Designing an antibody Fv against an HTH cro/C1-type domain

An arginine on one of the target's helices is surrounded by heavy-chain residues, including two aspartates and two phenylalanines. The target is an HTH cro/C1-type domain-containing protein from Candidatus Peregrinibacteria, possibly just one domain of it.

Target sequence: MGILVKKVAKNLKELRKQRGITQEEAADLCEMEYKQYQRYESNTLKDMRLSSIEKLAKGFGIEPSDLFAA

Starting Fv: VH: EVQLVESGGGVVQPGGSLRLSCAASGFTISDDFMHWVRQAPGKGLEWVSVIDPSDGETYYADSVKGRFSISRDDSKNSLYLQMNSLRTEDTALYYCAKNTVYYLEDSGDFSDVMAVWGQGTTVTVSS VL: QSVLTQPPSASGTPGQRVTISCSGSSSNIGRNSVNWYQQLPGTAPKLLIYSNNNRPSGVPDRFSGSKSGTSASLAISGLQSEDEADYYCAAVGSGGAEVFGGGTKLTVL

Backbone model:
């Protein structure tokens, strides 16, 4: 069950690095607290809410499905 | 049960070095933010350092930056604090602490907060 | 000198309500949630309030928290003698550093 969370963590890290921004700046972009965003990139959560997926996607200006892409 | 046990404290002269250990049980140490927090005698809490889950990026208080190094050994499920160039103001009880993820009721996502603490190990820097 | 400012002491009599303030800045409390810790004499800190106003399991509902702007407050209603302790506010600050208040020694008279 960790496969999807791992994909989200990897894709978030790549999206953030492509923009050349810090995790703190990405948290602001997604309207999240710093530690919350860091946890999503850490690949250590057992689960995520769909609303959180939507929030991350909105912040980066992408489709939610892009967070699960290979 | 989640448990943190610090060790390695002692008395050392200024300029010396000391390595603190924190043995973790009941969870995988690389899954959570792990911190060192210190408390000088009769004083308040002072955050020292954190190591991030998974990637292991490290952050330090300005007061210790360049002198202290946090690390973990996943095979031993243990956290370390290497303290170099010790000063008298580093004298304190040093705590190891672990974040816990609290999932919030439908108003939010989760909170990631320093929730589990050890009992501390004492460092005295004295000539 | 702590990054977050708390009164050094507070007091009350059993049954009364006491509040402890915590003042920060836009770089910490202004953008991040506040946690509160209780430290009984000779013991490690214990998480009392997380995410401004939530209680972990085992913390009585007479403890409550609030946040407004760059300030936070811990309230203890129905004050009891076992509430005599040091109380610390905390938040994440700039660059992901944790910051603590200087602590408030609560005396129950």

However plausible they look, the structures and binding effects here are computed, not measured. Numbering is sequential along each chain, and binder residues are marked heavy or light, while unmarked residues are the target's.

That arginine, Arg39, starts out salt-bridged to heavy Asp32 and heavy Asp112, with heavy Phe33 and heavy Phe110 against it. The light chain meets the acidic Glu24, Asp28 and Glu33, and light Val92 rests on Lys35.

Trial 1. In the presence of heavy D52N and heavy N99D, predicted binding is enhanced over the start. Heavy Asn52 trades the aspartate's hydrogen bond to Gln38 for one to Tyr34, while lying against Gln38, and heavy Tyr59 also bonds to Tyr34. Heavy position 99, which only grazes Arg39 as asparagine, gains a salt bridge to Lys35. Pairing that lysine plausibly outweighs the lost bridge from heavy Asp55 to Lys13, though neither replacement is tested alone. Both are carried forward.

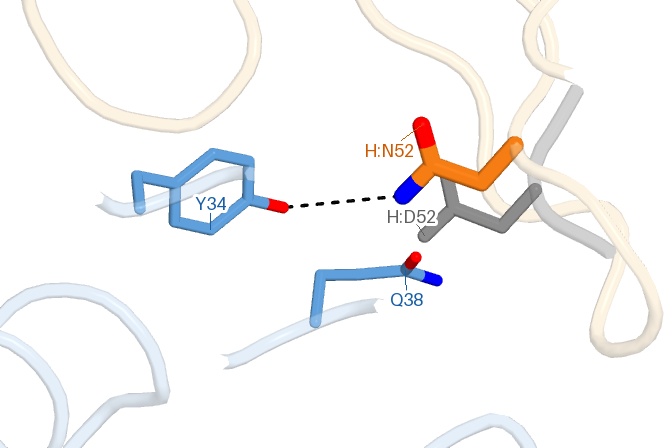
Heavy D52N beside target Tyr34 and Gln38, with the old side chain gray, the new one orange and target residues blue. Here and below, any dashes link polar atoms that lie close in one sampled model; the text counts only contacts that most of the models share.

Trial 2. For heavy F33I with light G95W, the computed verdict is a greatly impaired binder relative to the best design so far. The phenyl ring spans Lys35, Gln38 and Arg39, whereas the smaller isoleucine misses Arg39. Light Trp95 keeps the backbone hydrogen bond to Glu24, but light Arg31 loses its salt bridge there. Either change could be responsible, and both are dropped.

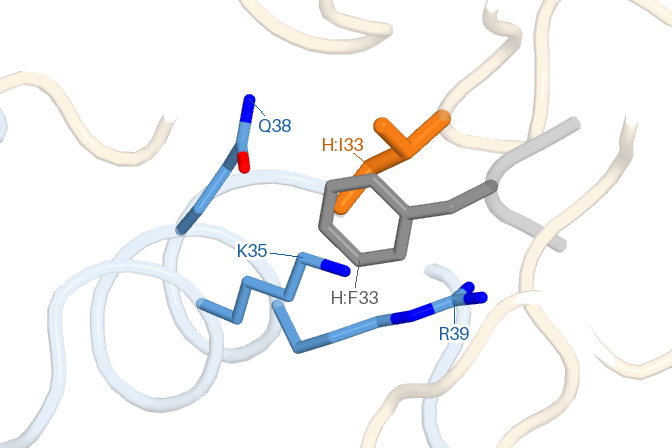
Heavy F33I with target Lys35, Gln38 and Arg39.

Trial 3. Heavy F33Y with light G96D is predicted to be unfavorable for binding. The tyrosine keeps the ring's packing and adds hydrogen bonds to Gln38 and the Lys35 backbone, while light Asp96 settles against Tyr34. However, light Val92 leaves Tyr34 and light Gly95 loses its bond to Glu24. The new polar contacts may not repay those losses and the cost of shedding water, and the pair is set aside.

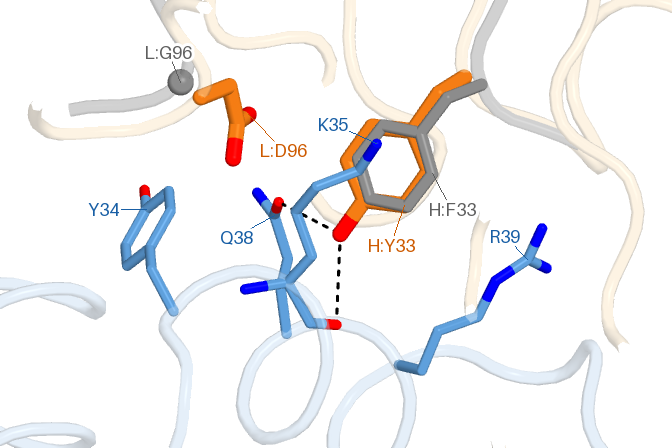
Heavy F33Y and light G96D with target Tyr34, Lys35, Gln38 and Arg39.

Trial 4. With heavy L104W and light G93N present, modelled binding appears unaffected. The tryptophan lies against Asp47 and Arg49, where leucine only brushes Arg49, and light position 93 gives up a faint contact with Glu24. Covering more of this target loop brings no evident net gain, so neither replacement stays.

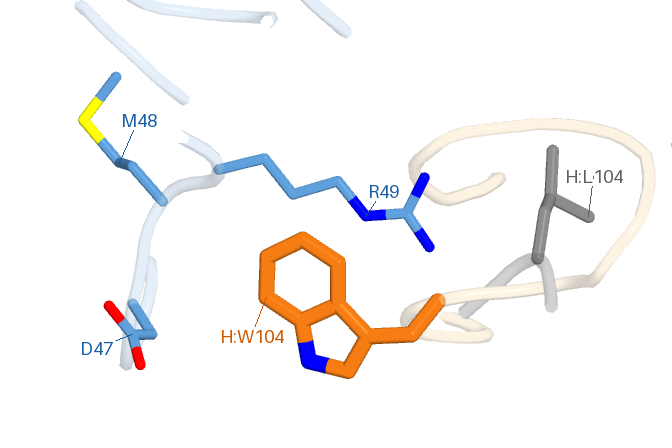
Heavy L104W near target Asp47, Met48 and Arg49, with the old binder laid onto the new pose.

Trial 5. The variant with heavy F33L and heavy D55F is predicted to be an impaired binder. Leucine merely skims Gln38 and Arg39, giving up the ring's close packing. Heavy Phe55 finds only marginal contact with charged Lys13 and Glu41, and heavy Tyr59 loses its bond to Tyr34. A new salt bridge from heavy Glu57 to Arg16 apparently cannot compensate, and the variant is discarded.

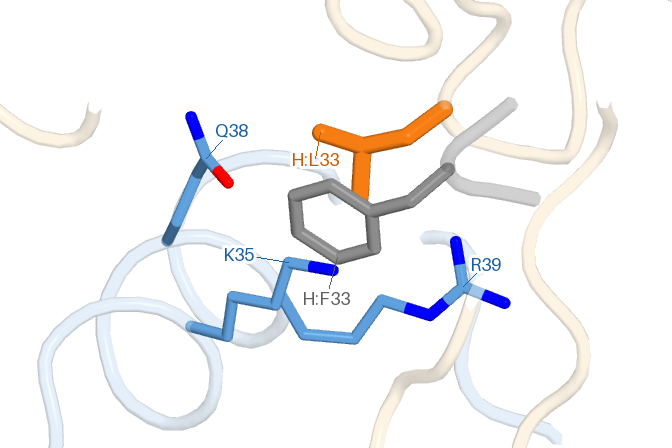
Heavy F33L with target Lys35, Gln38 and Arg39.

Trial 6. Light V92A with light E98D is computed to be favorable for binding. Alanine gives up valine's packing against Tyr34 and Lys35, while light Asp98 keeps the salt bridge to Lys35 on a shorter side chain. The contacts do not explain the gain, although less crowding around the lysine is one possibility. This becomes the best design so far.

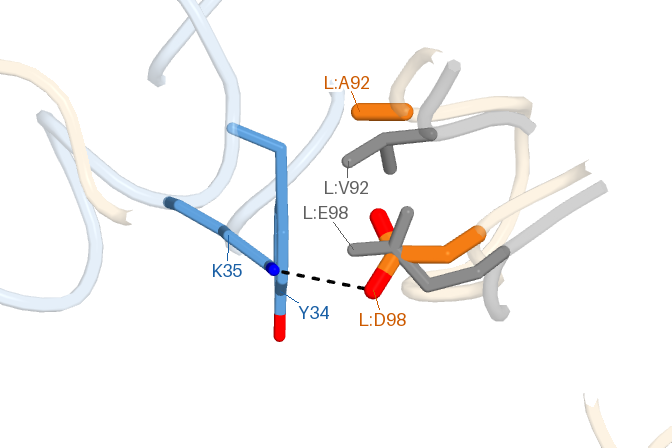
Light V92A and light E98D with target Tyr34 and Lys35.

Trial 7. In the presence of heavy S30Q and heavy D112L, predicted binding is sharply diminished. Heavy position 30 loses only a glancing contact with Thr44. Heavy Leu112 still lies against Lys35 and Arg39 but cannot form the aspartate's salt bridge to Arg39, which also loses its bond to the heavy Asp31 backbone. The missing charge is the likelier cause, and neither replacement is kept.

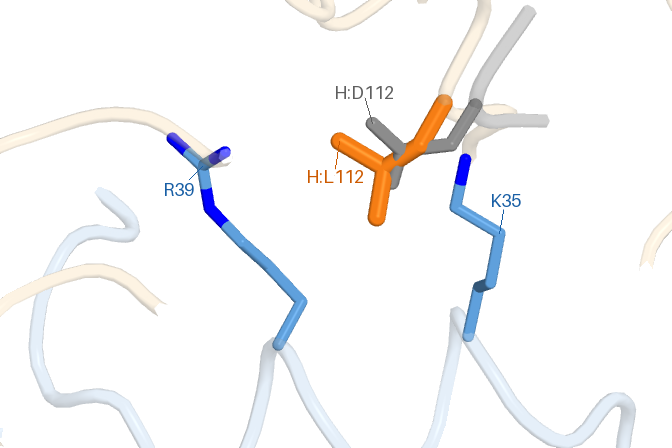
Heavy D112L with target Lys35 and Arg39.

Trial 8. For heavy F33P with heavy G108D, the modelled verdict is a roughly equivalent binder. Proline loses most of the ring's packing, but heavy Val101 closes onto Arg39 and Leu45, and heavy Asp108 makes a backbone hydrogen bond to Arg49. These gains may offset the loss, which suggests that the ring is replaceable in some settings. The best design so far stands.

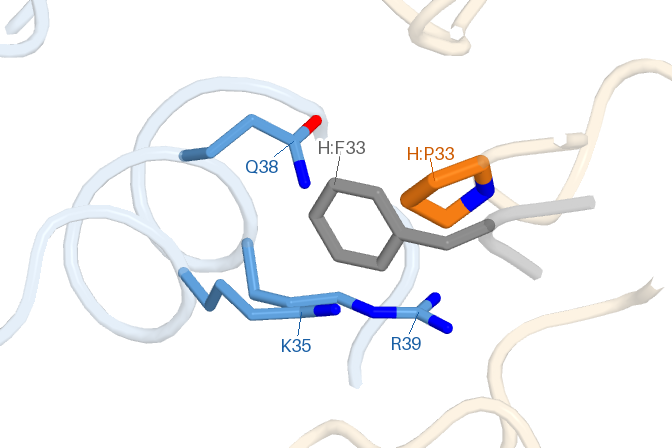
Heavy F33P with target Lys35, Gln38 and Arg39.

Trial 9. The combination of heavy V101I, heavy D109E, light G96D and light D98E is predicted to be strongly unfavorable. Heavy Ile101 gains packing against Arg39, light Asp96 bonds to Gln38, and light Glu98 keeps the Lys35 bridge. Heavy Glu109 approaches Tyr40, Arg49 and Ser52 without gripping them. Meanwhile heavy Asn52 comes off Gln38, and heavy Leu104 loses its backbone bond to Arg49. No single cause stands out, and all four are dropped.

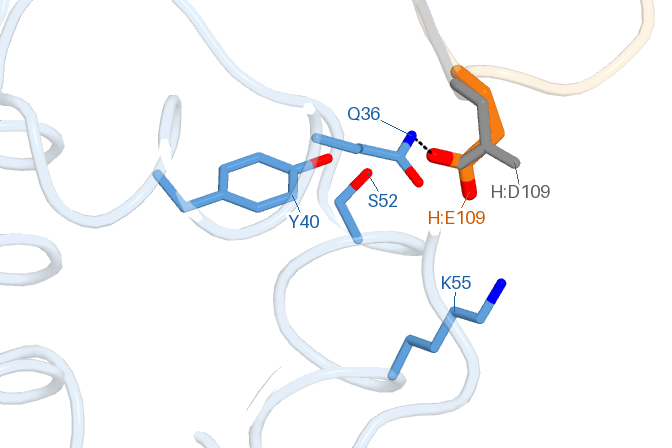
Heavy D109E with target Gln36, Tyr40, Ser52 and Lys55.

Trial 10. With heavy D99K and heavy Y103S present, computed binding is greatly diminished. The salt bridge from heavy Asp99 gives way to a positive charge beside Lys35, and neighboring contacts with Tyr34, Lys35 and Gln38 loosen. Heavy Ser103 sheds only the tyrosine's faint contacts with Leu45, Lys46 and Asp47. Repulsion between the lysines is the more natural explanation, and the pair is rejected.

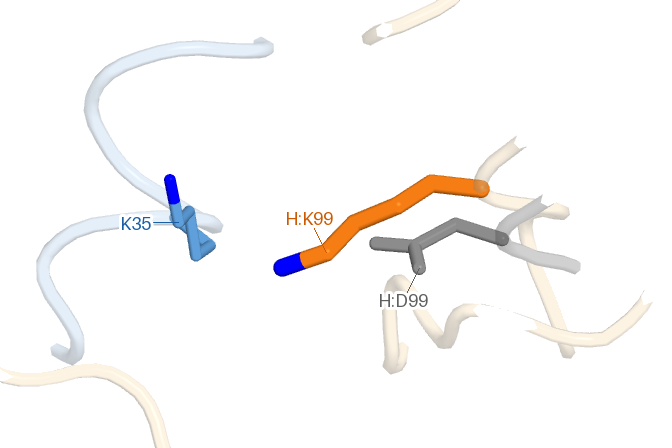
Heavy D99K with target Lys35.

Trial 11. The variant carrying heavy D31N, S54Y, D55S and D109E is predicted to be a severely impaired binder. Heavy Asn31 keeps the backbone bond to Arg39, and heavy Glu109 gains hydrogen bonds to Tyr40 and Ser52. Against that, bulky heavy Tyr54 loses serine's bond to the Ser42 backbone, heavy Ser55 loses aspartate's bond to Gln38, and heavy Leu104 no longer bonds to Arg49. Disruption of CDR-H2 may dominate, and nothing is retained.

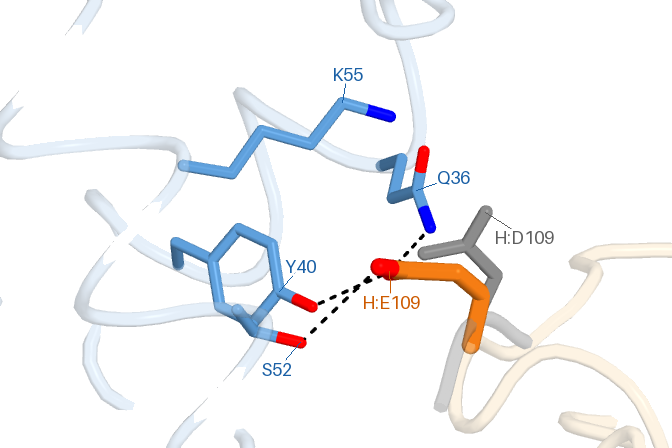
Heavy D109E among target Gln36, Tyr40, Ser52 and Lys55.

Trial 12. Heavy D31T with heavy D32Y is expected to be neutral for binding. Heavy position 31 bonds to Arg39 through its backbone, which threonine preserves. Heavy Tyr32 gives up a salt bridge to Arg39, while heavy Phe110 gains a backbone bond to Gln36. That bridge seems dispensable here, perhaps because heavy Asp112 still pairs with the arginine. The best design so far is unchanged.

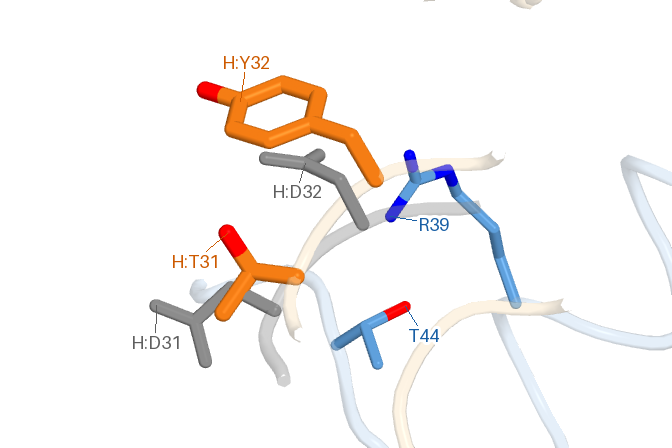
Heavy D31T and heavy D32Y with target Arg39 and Thr44.

Trial 13. In the presence of heavy D55E and heavy D112Y, modelled binding falls steeply. Heavy Glu55 swaps a hydrogen bond to Gln38 for a salt bridge to Lys13. Heavy Tyr112 keeps the packing against Lys35 and Arg39 but loses the bridge to Arg39, and heavy Phe33 slips off that arginine. As in trial 7, bulk seems a poor substitute for charge, and the pair is dropped.

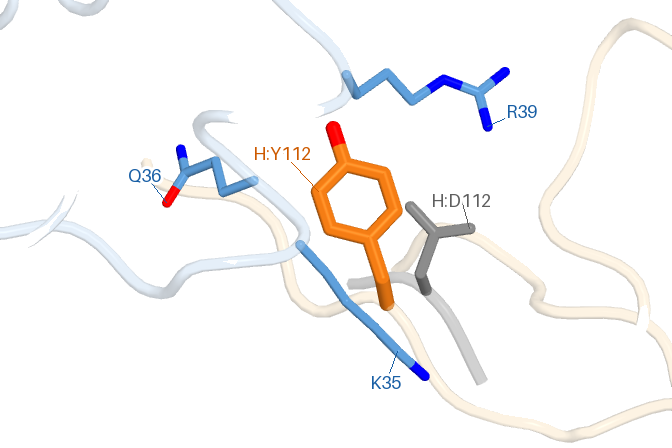
Heavy D112Y with target Lys35, Gln36 and Arg39.

Trial 14. For heavy S107L with heavy D112R, the predicted verdict is a greatly impaired binder. Heavy Leu107 just reaches Gln36, where serine has no stable contact. Heavy Arg112 hydrogen-bonds to Gln38 and the Lys35 backbone, but forfeits the Arg39 bridge and puts like charge beside Lys35. Both are discarded. Leucine, tyrosine and arginine all point to a need for the acid here, though each comes with a second replacement.

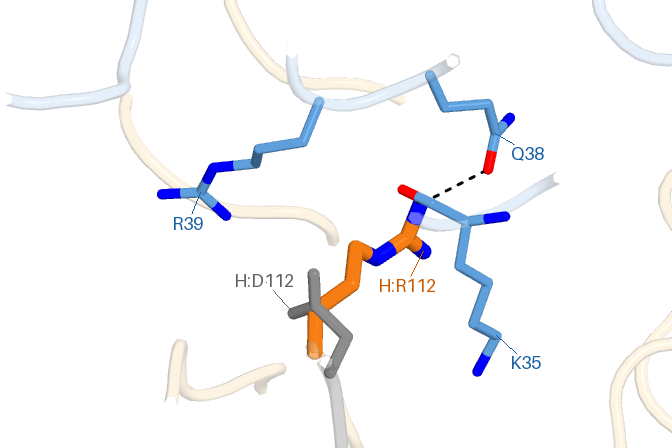
Heavy D112R with target Lys35, Gln38 and Arg39.

Trial 15. Heavy N52I with heavy S107P is computed to be unfavorable for binding. Isoleucine has no amide to bond with Tyr34 and only skims Gln23 and Gln38, while the proline adds a passing contact with Arg49. Heavy Asp55 gains a bridge to Lys13 but also sits near acidic Glu41. Losing the asparagine's polar fit probably contributes, and neither replacement is kept.

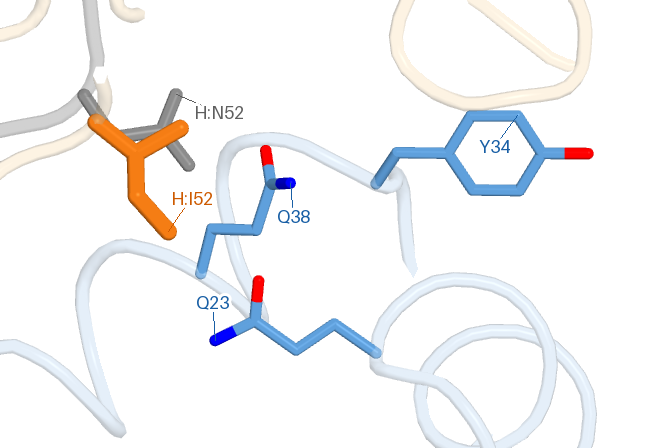
Heavy N52I with target Gln23, Tyr34 and Gln38.

Trial 16. With heavy D31E, heavy Y59L, light S94G and light G95D present, predicted binding is diminished. Heavy Glu31 keeps its backbone bond to Arg39 and adds packing against Thr44. Heavy Leu59 loses tyrosine's bond to Tyr34, although the light Gly94 backbone supplies another. Light Asp95 loses glycine's backbone bond to Glu24, an unpromising neighbor for an acid. These lost bonds may explain the decline, and the set is dropped.

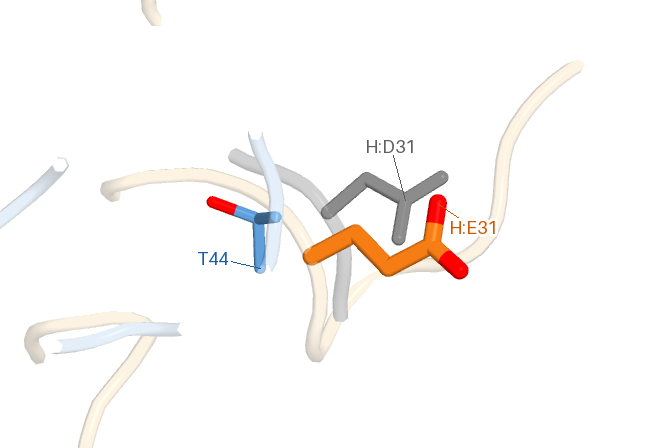
Heavy D31E with target Thr44.

Trial 17. The variant with heavy D31S and light S33D is modelled as an equivalent binder. The backbone bond from heavy position 31 to Arg39 again survives. Light Asp33 keeps its backbone bond to target Glu33 but replaces serine's side-chain hydrogen bond with a like charge. The contacts do not explain why this costs so little. Neither replacement is adopted.

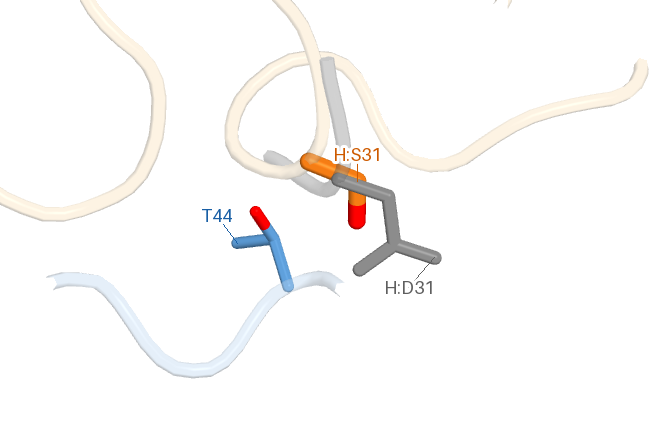
Heavy D31S with target Thr44.

Trial 18. The combination of heavy D31E, heavy S107D, heavy D109E and light N32D is predicted to be favorable for binding. Where heavy Asp109 only brushes Gln36 and Ser52, the longer glutamate bonds to Tyr40, Ser52 and the Arg49 backbone and lies against Met48 and Arg49. Heavy Asp107 grazes Arg49, heavy Glu31 keeps the Arg39 bond, and light Asp32 stays against Glu33 despite their like charges. The glutamate's reach is an attractive explanation, but it also appears in trials 9 and 11, so any benefit seems to depend on its company. All four are kept.

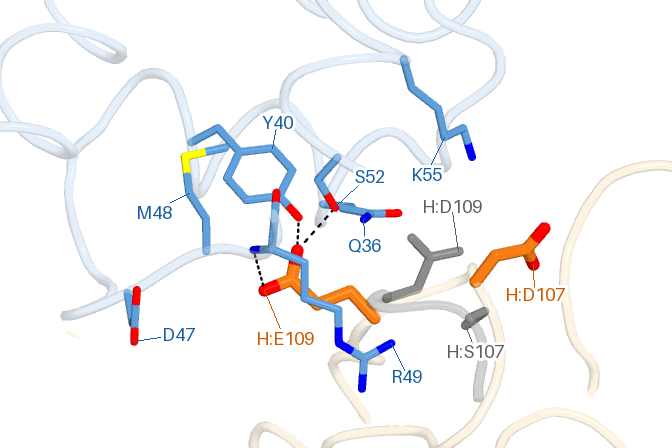
Heavy D109E and heavy S107D with target Gln36, Tyr40, Asp47, Met48, Arg49, Ser52 and Lys55.

The best design overall comes from trial 18 and is predicted to bind far better than the start. It carries heavy D31E, D52N, N99D, S107D and D109E, plus light N32D, V92A and E98D.

Final Fv: VH: EVQLVESGGGVVQPGGSLRLSCAASGFTISEDFMHWVRQAPGKGLEWVSVINPSDGETYYADSVKGRFSISRDDSKNSLYLQMNSLRTEDTALYYCAKDTVYYLEDDGEFSDVMAVWGQGTTVTVSS VL: QSVLTQPPSASGTPGQRVTISCSGSSSNIGRDSVNWYQQLPGTAPKLLIYSNNNRPSGVPDRFSGSKSGTSASLAISGLQSEDEADYYCAAAGSGGADVFGGGTKLTVL

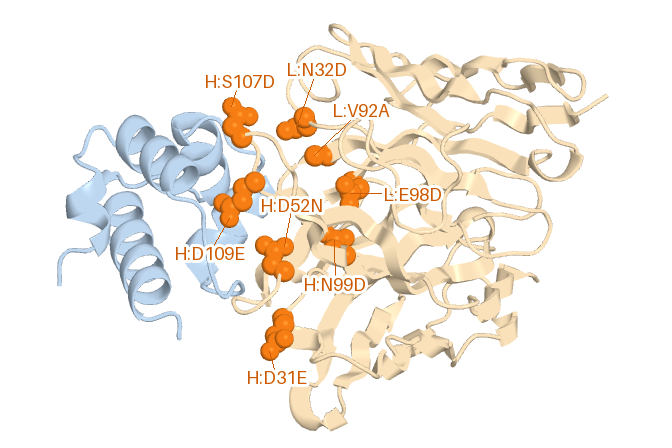
The whole final complex, with the target pale blue, the binder pale orange and side chains that differ from the start as orange spheres.

So what does this target want? The predictions favor acids around its helical Lys35 and Arg39: heavy Asp99 and light Asp98 for the lysine, and heavy Asp112 for the arginine. Aromatic packing from heavy Phe33 and heavy Phe110 accompanies these charges, although proline is tolerated at the former in one pairing and the latter is never varied. Tyr34 and Gln38 are best served by hydrogen-bonding partners, namely heavy Asn52, heavy Asp55 and heavy Tyr59. Glutamate suits heavy position 109 when it can engage Tyr40, Ser52 and the Arg49 backbone together, while heavy position 31 bonds through its backbone and accepts several polar side chains.

The predictions disfavor positive charge beside Lys35, removing the acid at heavy position 112, and large hydrophobic or aromatic replacements at heavy positions 52, 54 and 55. Since every trial changes several residues, these preferences are inferences, but together they favor preserving the central charge pairs and their hydrogen-bonding neighbors over simply adding contact.